The target is an HPF/RaiA family ribosome-associated protein from Alphaproteobacteria: MFIQIHADNQIPSDNDRDTRLEEQIRQRLARFEGRITDVEVHVSDINGPRGGNADLRCSMEARINGIPPVAAIDEGNNIDRAVIGAAKKVVRAIDHQLGKLGDRKGH

The starting binder is a 125-residue nanobody (VHH): QVQLVETGGGLVQAGGSLRLSCAASGRTFSIVYMAWFRQAPGTEREFVALILYAGAAIYADSVKGRFVISRDNDKNMAYLQMNSLKSEDTAIYYCGAGTAGDVSGFDNPENVDYWGQGTQVTVSS

In silico complex, binder last:
Amino acid sequence: MFIQIHADNQIPSDNDRDTRLEEQIRQRLARFEGRITDVEVHVSDINGPRGGNADLRCSMEARINGIPPVAAIDEGNNIDRAVIGAAKKVVRAIDHQLGKLGDRKGH
Amino acid sequence: QVQLVETGGGLVQAGGSLRLSCAASGRTFSIVYMAWFRQAPGTEREFVALILYAGAAIYADSVKGRFVISRDNDKNMAYLQMNSLKSEDTAIYYCGAGTAGDVSGFDNPENVDYWGQGTQVTVSS
């Protein structure tokens, strides 16, 4: 699968970070490797509420062979938490779409 | 909060074209997807098209090849270009937005978080 990470202007580019994030995304999506063609990742800096804990937002979108694309958002106090959280939600969205096709009966 | 306002509806002849616009305002950074649904009298609100933030789109089978959804993230706009219109396309068209962190059930109107007021599209022969 092809993974592309975009950060908004307020987040400095960091090739080592992006490589680490790509590996984490690939690991979590591994059981879908043969079905996922593209993963688009967008990270933005958000101003949390006063006393809030989350200041980063990740939007993750996956194109999958044979089913509609899926997307998820998560937030975290650092890039890794936001990205990993979004990836977990993408996994659940793919499982849900596969369940709707009747490929697998619910657990 | 997110507010959605549709424009561009009207009367058009069969075979013609129409472009709908949806303007989003408020907490628009939370929008995961924008969508169009439609409702004809005596029917349930049905899915037409959806576009994700990065531009991936999903279409109902009845509109594939005739309708094109697009979005402008800088302006918080979604557009529905409707070509080769048929009388069965006559409906109120609603803009929807999803803000949940999960896009599951995109074709179910109960999963849409925000709705516009709708714009009437009437296709005459």
């Amino acid at each position: 699968m092809f993974i592309q990470i975009h950060a908004d202007n307020q987040i400095p580019s960091d090739n080592d970070r992006d490589t680490r994030l790509e590996e984490q995304i690939r690991q979590r999506l591994a059981r879908f490797e043969g079905r996922i063609t593209d993963v688009e990742v967008h990270v933005s800096d958000i101003n949390g509420p006063r006393g809030g804990n989350a200041d980063l937002r990740c939007s993750m979108e996956a194109r999958i062979n044979g089913i509609p694309p899926v997307a998820a958002i998560d937030e975290g106090n650092n890039i890794d938490r936001a990205v990993i959280g979004a990836a977990k939600k993408v996994v659940r969205a793919i499982d849900h779409q596969l369940g709707k096709l009747g490929d697998r009966k619910g657990h | 909060q997110v507010q959605l306002v549709e424009t561009g509806g009207g009367l058009v002849q069969a075979g013609g074209s129409l472009r709908l616009s949806c303007a989003a305002s408020g907490r628009t950074f939370s929008i995961v997807y924008m969508a169009w649904f439609r409702q004809a009298p005596g029917t349930e609100r049905e899915f037409v098209a959806l576009i994700l933030y990065a531009g991936a789109a999903i279409y109902a089978d009845s509109v594939k090849g005739r309708f094109v959804i697009s979005r402008d993230n800088d302006k918080n706009m979604a557009y529905l270009q409707m070509n080769s219109l048929k009388s069965e396309d006559t409906a109120i068209y609603y803009c929807g937005a999803g803000t949940a962190g999960d896009v599951s059930g995109f074709d179910n109107p109960e999963n849409v978080d925000y709705w516009g007021q709708g714009t009437q599209v009437t296709v005459s022969s």

The site on the target spans a strand surface (E40 to H42, R57, S59, E61, R63 and V70 to I73), a loop (G66 to P69) and a helical face (K89, R92, A93, H96, Q97 and K100). Numbering runs sequentially along each chain and follows no antibody scheme.

No experiment stands behind these structures or outcomes; all are computed predictions. Each trial mutates the template, meaning the best design so far. Initially that is the starting nanobody, which cannot be placed reliably on the target.

## Trial 1: V32L

Against the target, the V32L variant is predicted to perform better than the template. The binder now has a defined pose, with L32 in CDR1 resting against target A71, A72 and I73. Leucine reaches farther than valine, which plausibly suits this hydrophobic stretch of strand. V32L is carried forward.

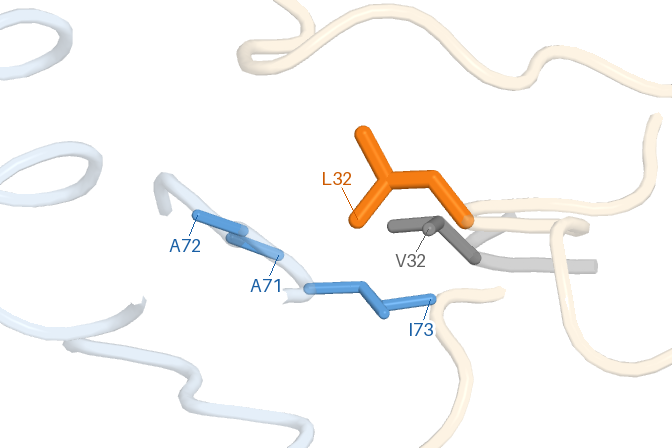
V32L beside target A71, A72 and I73, with the old side chain gray, the new one orange and target residues blue. Throughout, dashed lines are the polar contacts of just the one model drawn; the description keeps to bonds found in a majority of the models.

## Trial 2: R27L/L32F/Y53I/S104N

The predicted outcome of R27L/L32F/Y53I/S104N is a large loss. Although it removes binder R27 from beside the like-charged target R50, no dependable pose remains. It also alters L32 and replaces Y53 in CDR2, which lies against target H42. Either could be costly, but their effects are not separated here. The template stays.

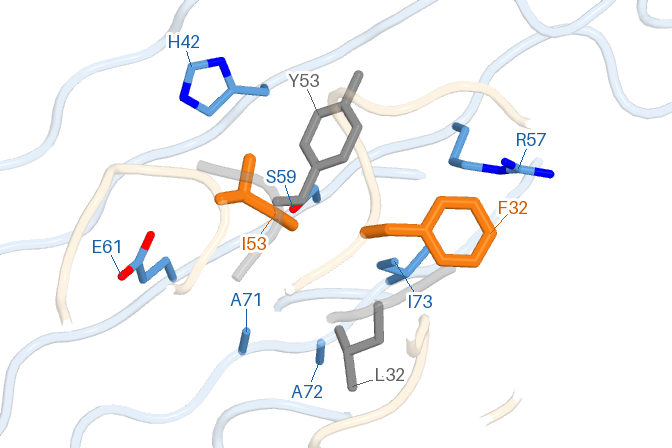
Y53I and L32F with target H42, E61 and A71 to I73.

## Trial 3: I58W

For the binder carrying I58W, modelled association is favored over the template. I58 in CDR2 meets only target P69, whereas tryptophan covers I67, P68 and P69, its broad ring probably suiting the proline-rich loop. Binder A56 also gains contact with target R63 and binder D107 pairs with target K100, while binder F29 leaves target I46. I58W is kept.

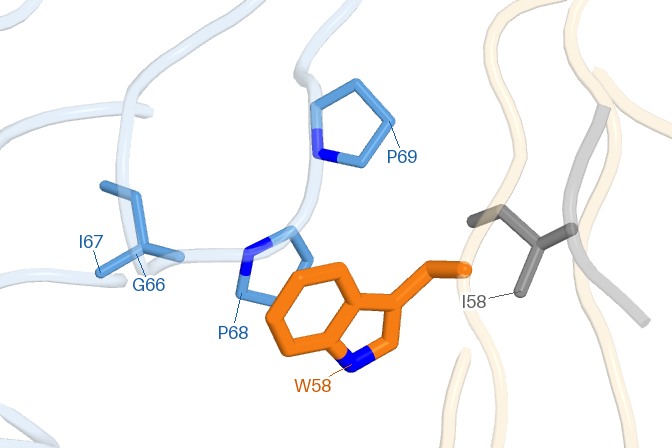
I58W beside the target loop from G66 to P69.

## Trial 4: G101L

The G101L variant is expected to perform worse than the template. G101 in CDR3 makes a main-chain hydrogen bond with target I73, which leucine trades for packing against target V70 and A71. Binder L32, D102 and V103 lose contacts too, suggesting that CDR3 shifts along the strand. The mutation is dropped.

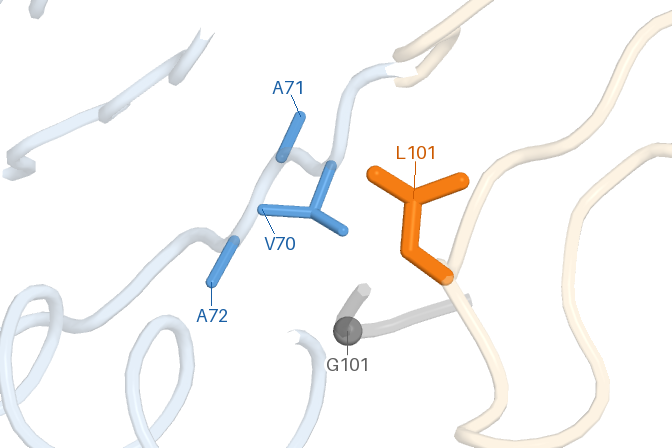
G101L near target V70, A71 and A72, with the old binder laid onto the new pose.

## Trial 5: S30Y/L52K/V103F/F106S

S30Y/L52K/V103F/F106S brings a large loss in predicted engagement, and the binder has no reliable placement. In the template, L52, V103 and F106 together cover target P68 to A71. Adding charge, adding bulk or removing a ring could each spoil that nonpolar fit. None is retained.

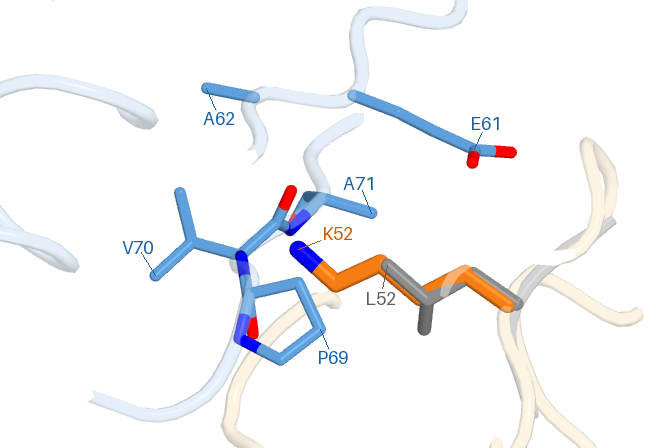
L52K near target E61, P69 and A71, with the variant laid onto the earlier pose.

## Trial 6: S30R/Y53W/A56G/G101D

With S30R/Y53W/A56G/G101D, computed association is favored over the template. D101 keeps the main-chain bond to target I73 and adds a salt bridge to target K89. W53 lies against target H42, G56 exchanges packing for a backbone hydrogen bond to target E61, and binder A54 gains one to target R63. R30, like the serine, only grazes target R57. The new charge pair is an attractive explanation, though this trial alone cannot assign credit. All four mutations join the template.

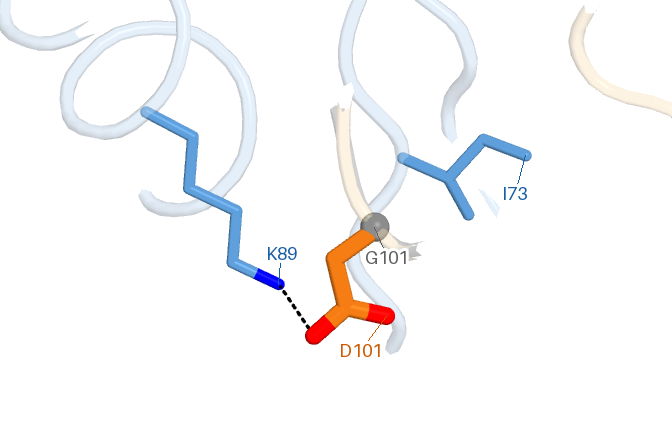
G101D with target I73 and K89.

## Trial 7: Y33F

The Y33F variant is predicted to perform far worse than the template. Neither ring at this CDR1 position makes a lasting target contact, so direct contacts do not explain the loss. CDR3 does rearrange: binder F106 moves from target P68 to V70 and A71, and binder D102 leaves target A72. The hydroxyl may support the binder's own loop shape. Y33 stays.

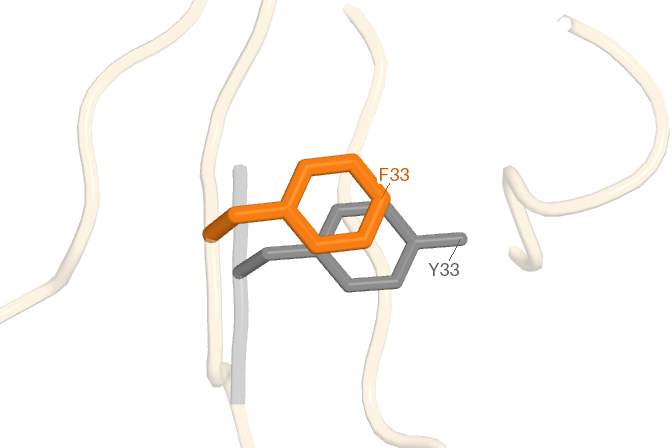
Y33F, with no target residue close enough to be drawn.

## Trial 8: R30Q/L32M/L52R/G56D

The computed result of R30Q/L32M/L52R/G56D is a large loss, with no trustworthy pose. L52R puts a charge into a packing position, and G56D puts an acid near target E61. Both are plausible causes, as is disturbing L32, but none is isolated. The template is unchanged.

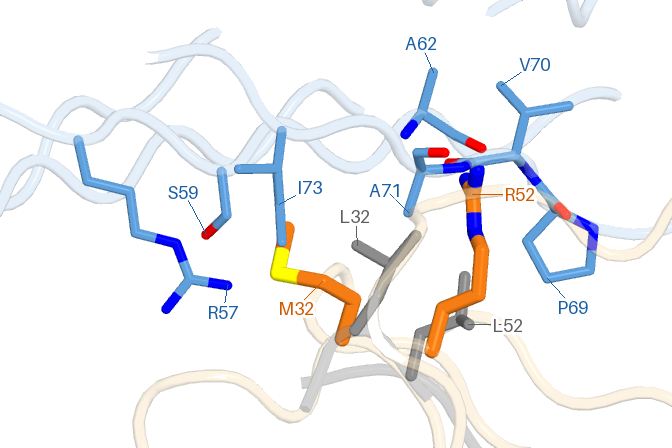
L52R and L32M near target P69, A71 and I73, with the variant laid onto the earlier pose.

## Trial 9: R30N/I31P/W58R/V103P

For R30N/I31P/W58R/V103P, predicted association is strongly disfavored relative to the template. W58 spans target G66 to P69, while arginine retains only P68. P103 loses valine's main-chain bond with target A71 and meets target H96 instead, possibly because proline has no amide hydrogen for strand pairing. Both changes may contribute, and the set is discarded.

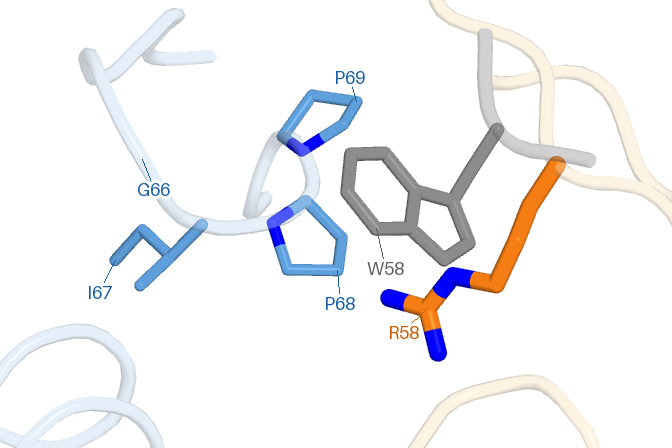
W58R beside target G66, I67, P68 and P69.

## Trial 10: S104I

Against the target, S104I is modelled to perform better than the template. Serine at this CDR3 position just brushes target H96, whereas isoleucine settles against both A93 and H96. The larger nonpolar side chain seems to fill space beside the helix. S104I is carried forward.

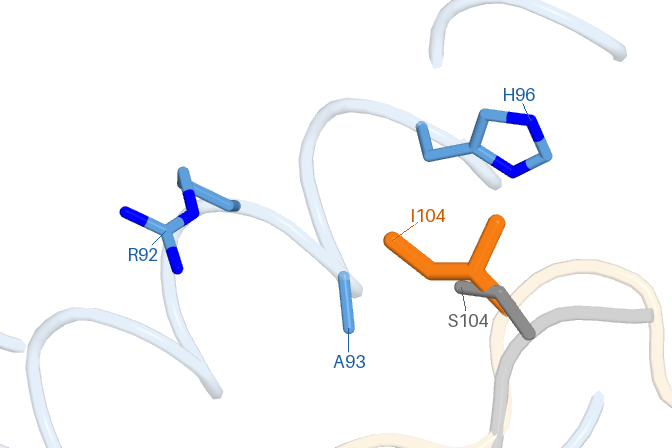
S104I with target R92, A93 and H96.

## Trial 11: L52G

The outcome of L52G is a loss in predicted engagement. Leucine sits against target E61, P69 and A71, while glycine hardly reaches E61. Binder Y33 picks up contacts with target V70 and A71, but W58 loses target P69 and D101 loses its bond to target I73. Removing this side chain apparently unsettles the wider interface, and L52 stays.

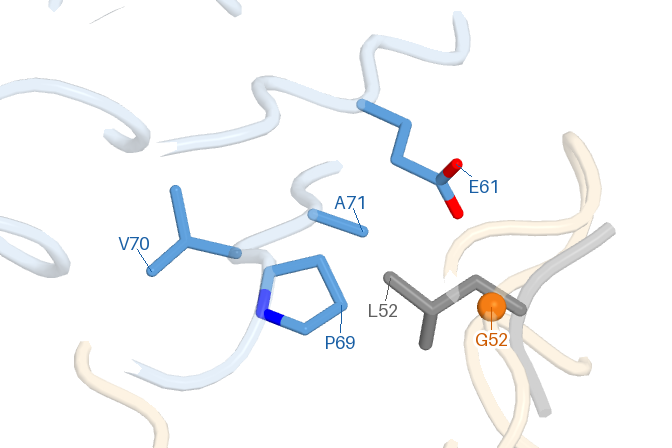
L52G with target E61, P69, V70 and A71.

## Trial 12: Y33F

With Y33F, now in the I104 background, expected association is again strongly disfavored. The position still has no steady target contact, and this time binder A54 loses its hydrogen bond to target R63. That hardly explains so large a drop, but the repeat supports an indirect role for the hydroxyl. The template keeps tyrosine.

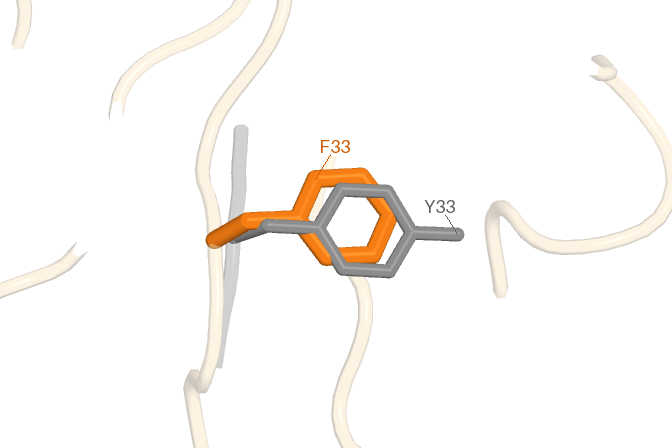
Y33F, shown without target residues because none lies near enough.

## Trial 13: L52H

The L52H variant is predicted to perform far worse than the template, and it cannot be placed with confidence. A rigid, polar ring probably fits poorly where leucine meets target P69 and A71. This also makes position 52 a stronger suspect in trials 5 and 8. Leucine is retained.

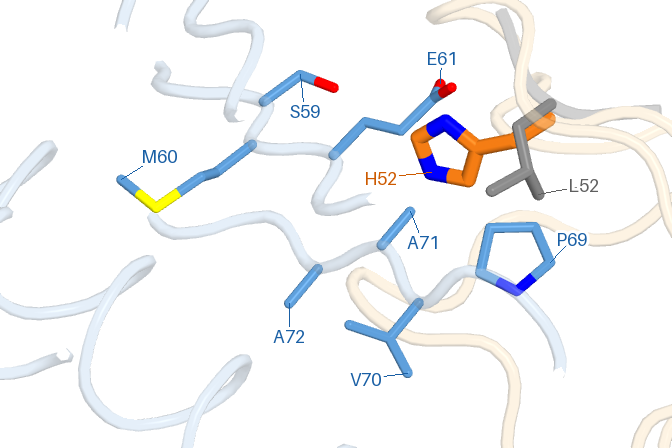
L52H near target E61, P69 and A71, with the variant laid onto the earlier pose.

## Trial 14: W53I

W53I produces a large loss in computed engagement. Tryptophan leans on target H42 and hydrogen-bonds to target S59. Isoleucine does neither and only skims target E61, while binder V103 loses packing against target A71. Hydrophobicity alone appears insufficient without the reach of a ring, so W53 stays.

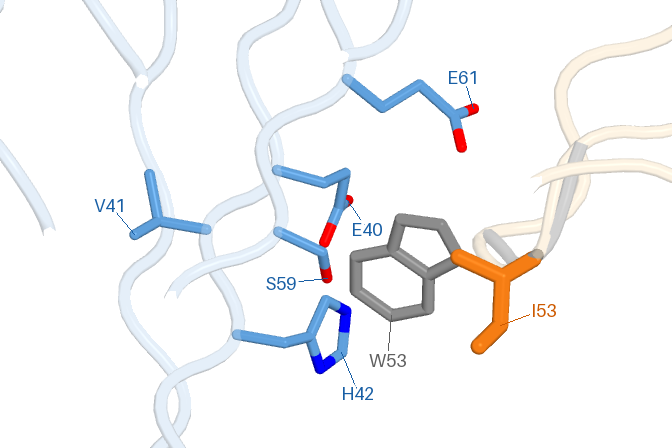
W53I with target H42, S59 and E61.

## Trial 15: D101V

For the binder carrying D101V, modelled association is strongly disfavored. Valine still touches target I73 and K89, but the salt bridge disappears, as do the main-chain bonds from binder positions 101 and 103 to target I73 and A71. As with G101L, a hydrophobic side chain here seems to disrupt strand pairing. D101 stays.

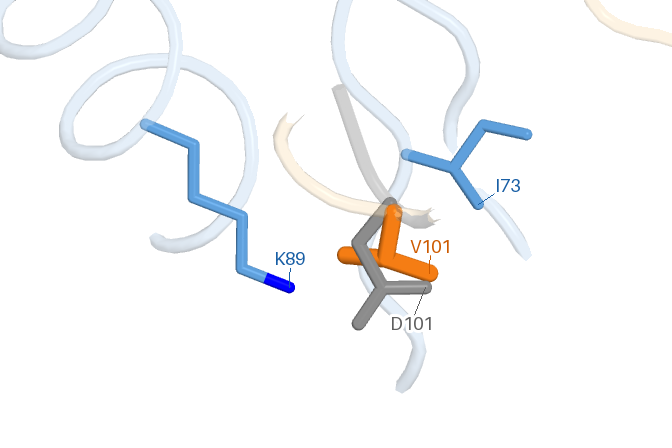
D101V with target I73 and K89.

## Trial 16: F29Y/L50Y/D102Y/F106L

The F29Y/L50Y/D102Y/F106L variant is expected to perform far worse than the template. The tyrosines add contacts with target R57, P69, K89 and A93, while L106 loses phenylalanine's contact with target P68. That loss or strain within the binder could matter, but the contacts give no clear explanation. The set is dropped.

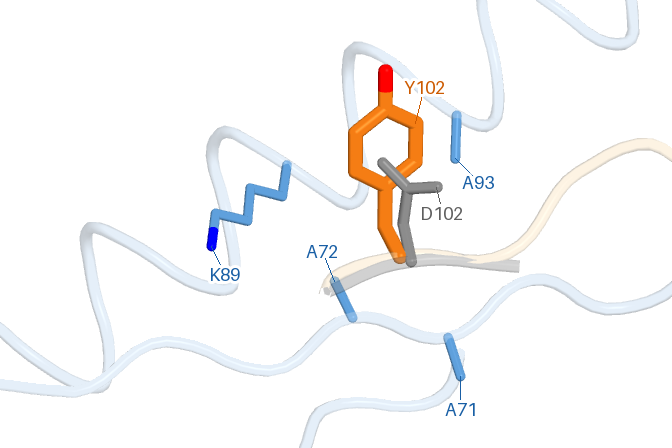
D102Y with target A71, A72, K89 and A93.

## Trial 17: G56A

G56A makes essentially no change to predicted engagement. Alanine gives up the backbone hydrogen bond to target E61 and rests against target R63 and P69, apparently an even exchange. This suggests that A56G contributes little to the gain in trial 6. The template keeps glycine.

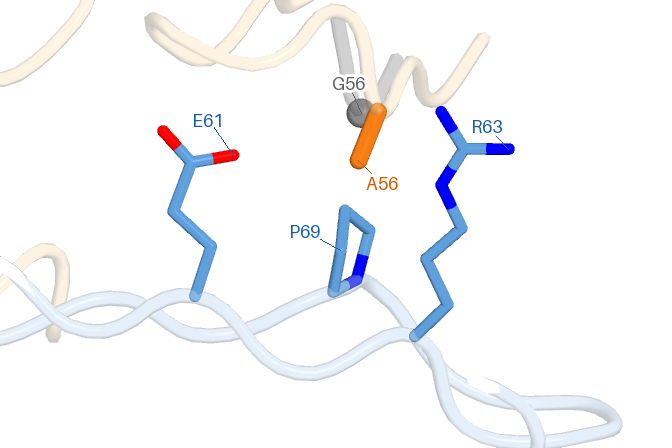
G56A with target E61, R63 and P69.

## Trial 18: R30S/G56L/D101E/D102E

With R30S/G56L/D101E/D102E, predicted association is strongly disfavored, and no reliable pose emerges. The glutamates preserve charge but may be too long for the fit against target A72, I73 and K89. Leucine at 56 could also crowd CDR2. The causes are not separated, and the template stands.

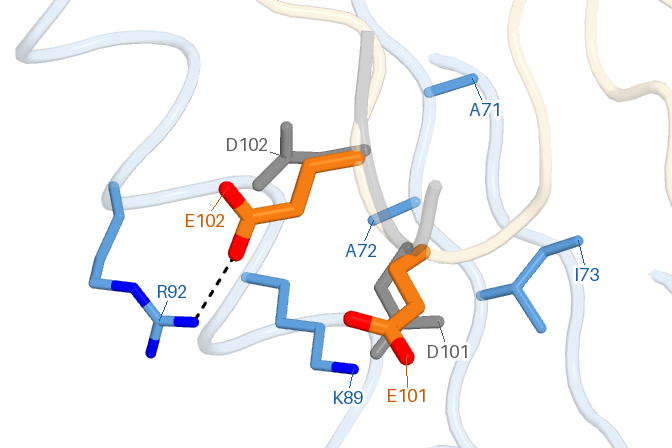
D101E and D102E with target A72, I73, K89 and R92.

## What the predictions favor

The best design is the one from trial 10, carrying S30R/V32L/Y53W/A56G/I58W/G101D/S104I. It has a confidently modelled interface and is predicted to bind far better than the start.

Its sequence is: QVQLVETGGGLVQAGGSLRLSCAASGRTFRILYMAWFRQAPGTEREFVALILWAGGAWYADSVKGRFVISRDNDKNMAYLQMNSLKSEDTAIYYCGAGTADDVIGFDNPENVDYWGQGTQVTVSS

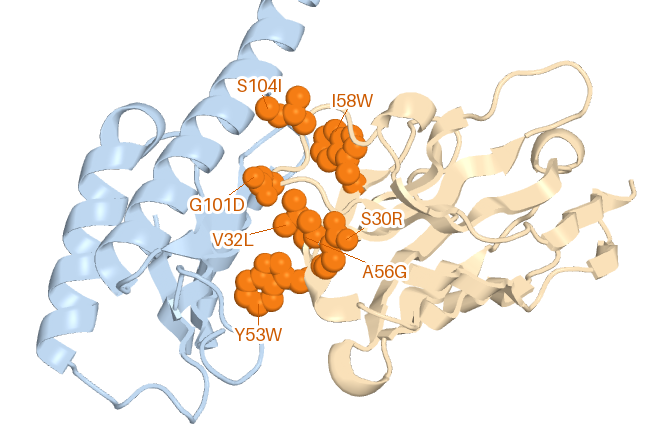
The final complex, with the target pale blue, the binder pale orange and side chains that differ from the start as orange spheres.

The predictions favor a CDR3 that pairs with the target strand, through the main chains of D101 and V103 to target I73 and A71. Aspartate at 101 also pairs with target K89, and nonpolar I104 reaches target A93 and H96. Around this, leucines at binder 32 and 52 cover the hydrophobic strand surface, W58 and F106 cover the proline-rich loop, and W53 meets target H42 and S59. Binder position 56 accepts glycine or alanine, while R30 has no demonstrated benefit of its own.

They disfavor hydrophobic side chains at binder 101, glycine or polar residues at 52, isoleucine in place of the ring at 53, and loss of the Y33 hydroxyl, even though that tyrosine makes no steady contact with the target.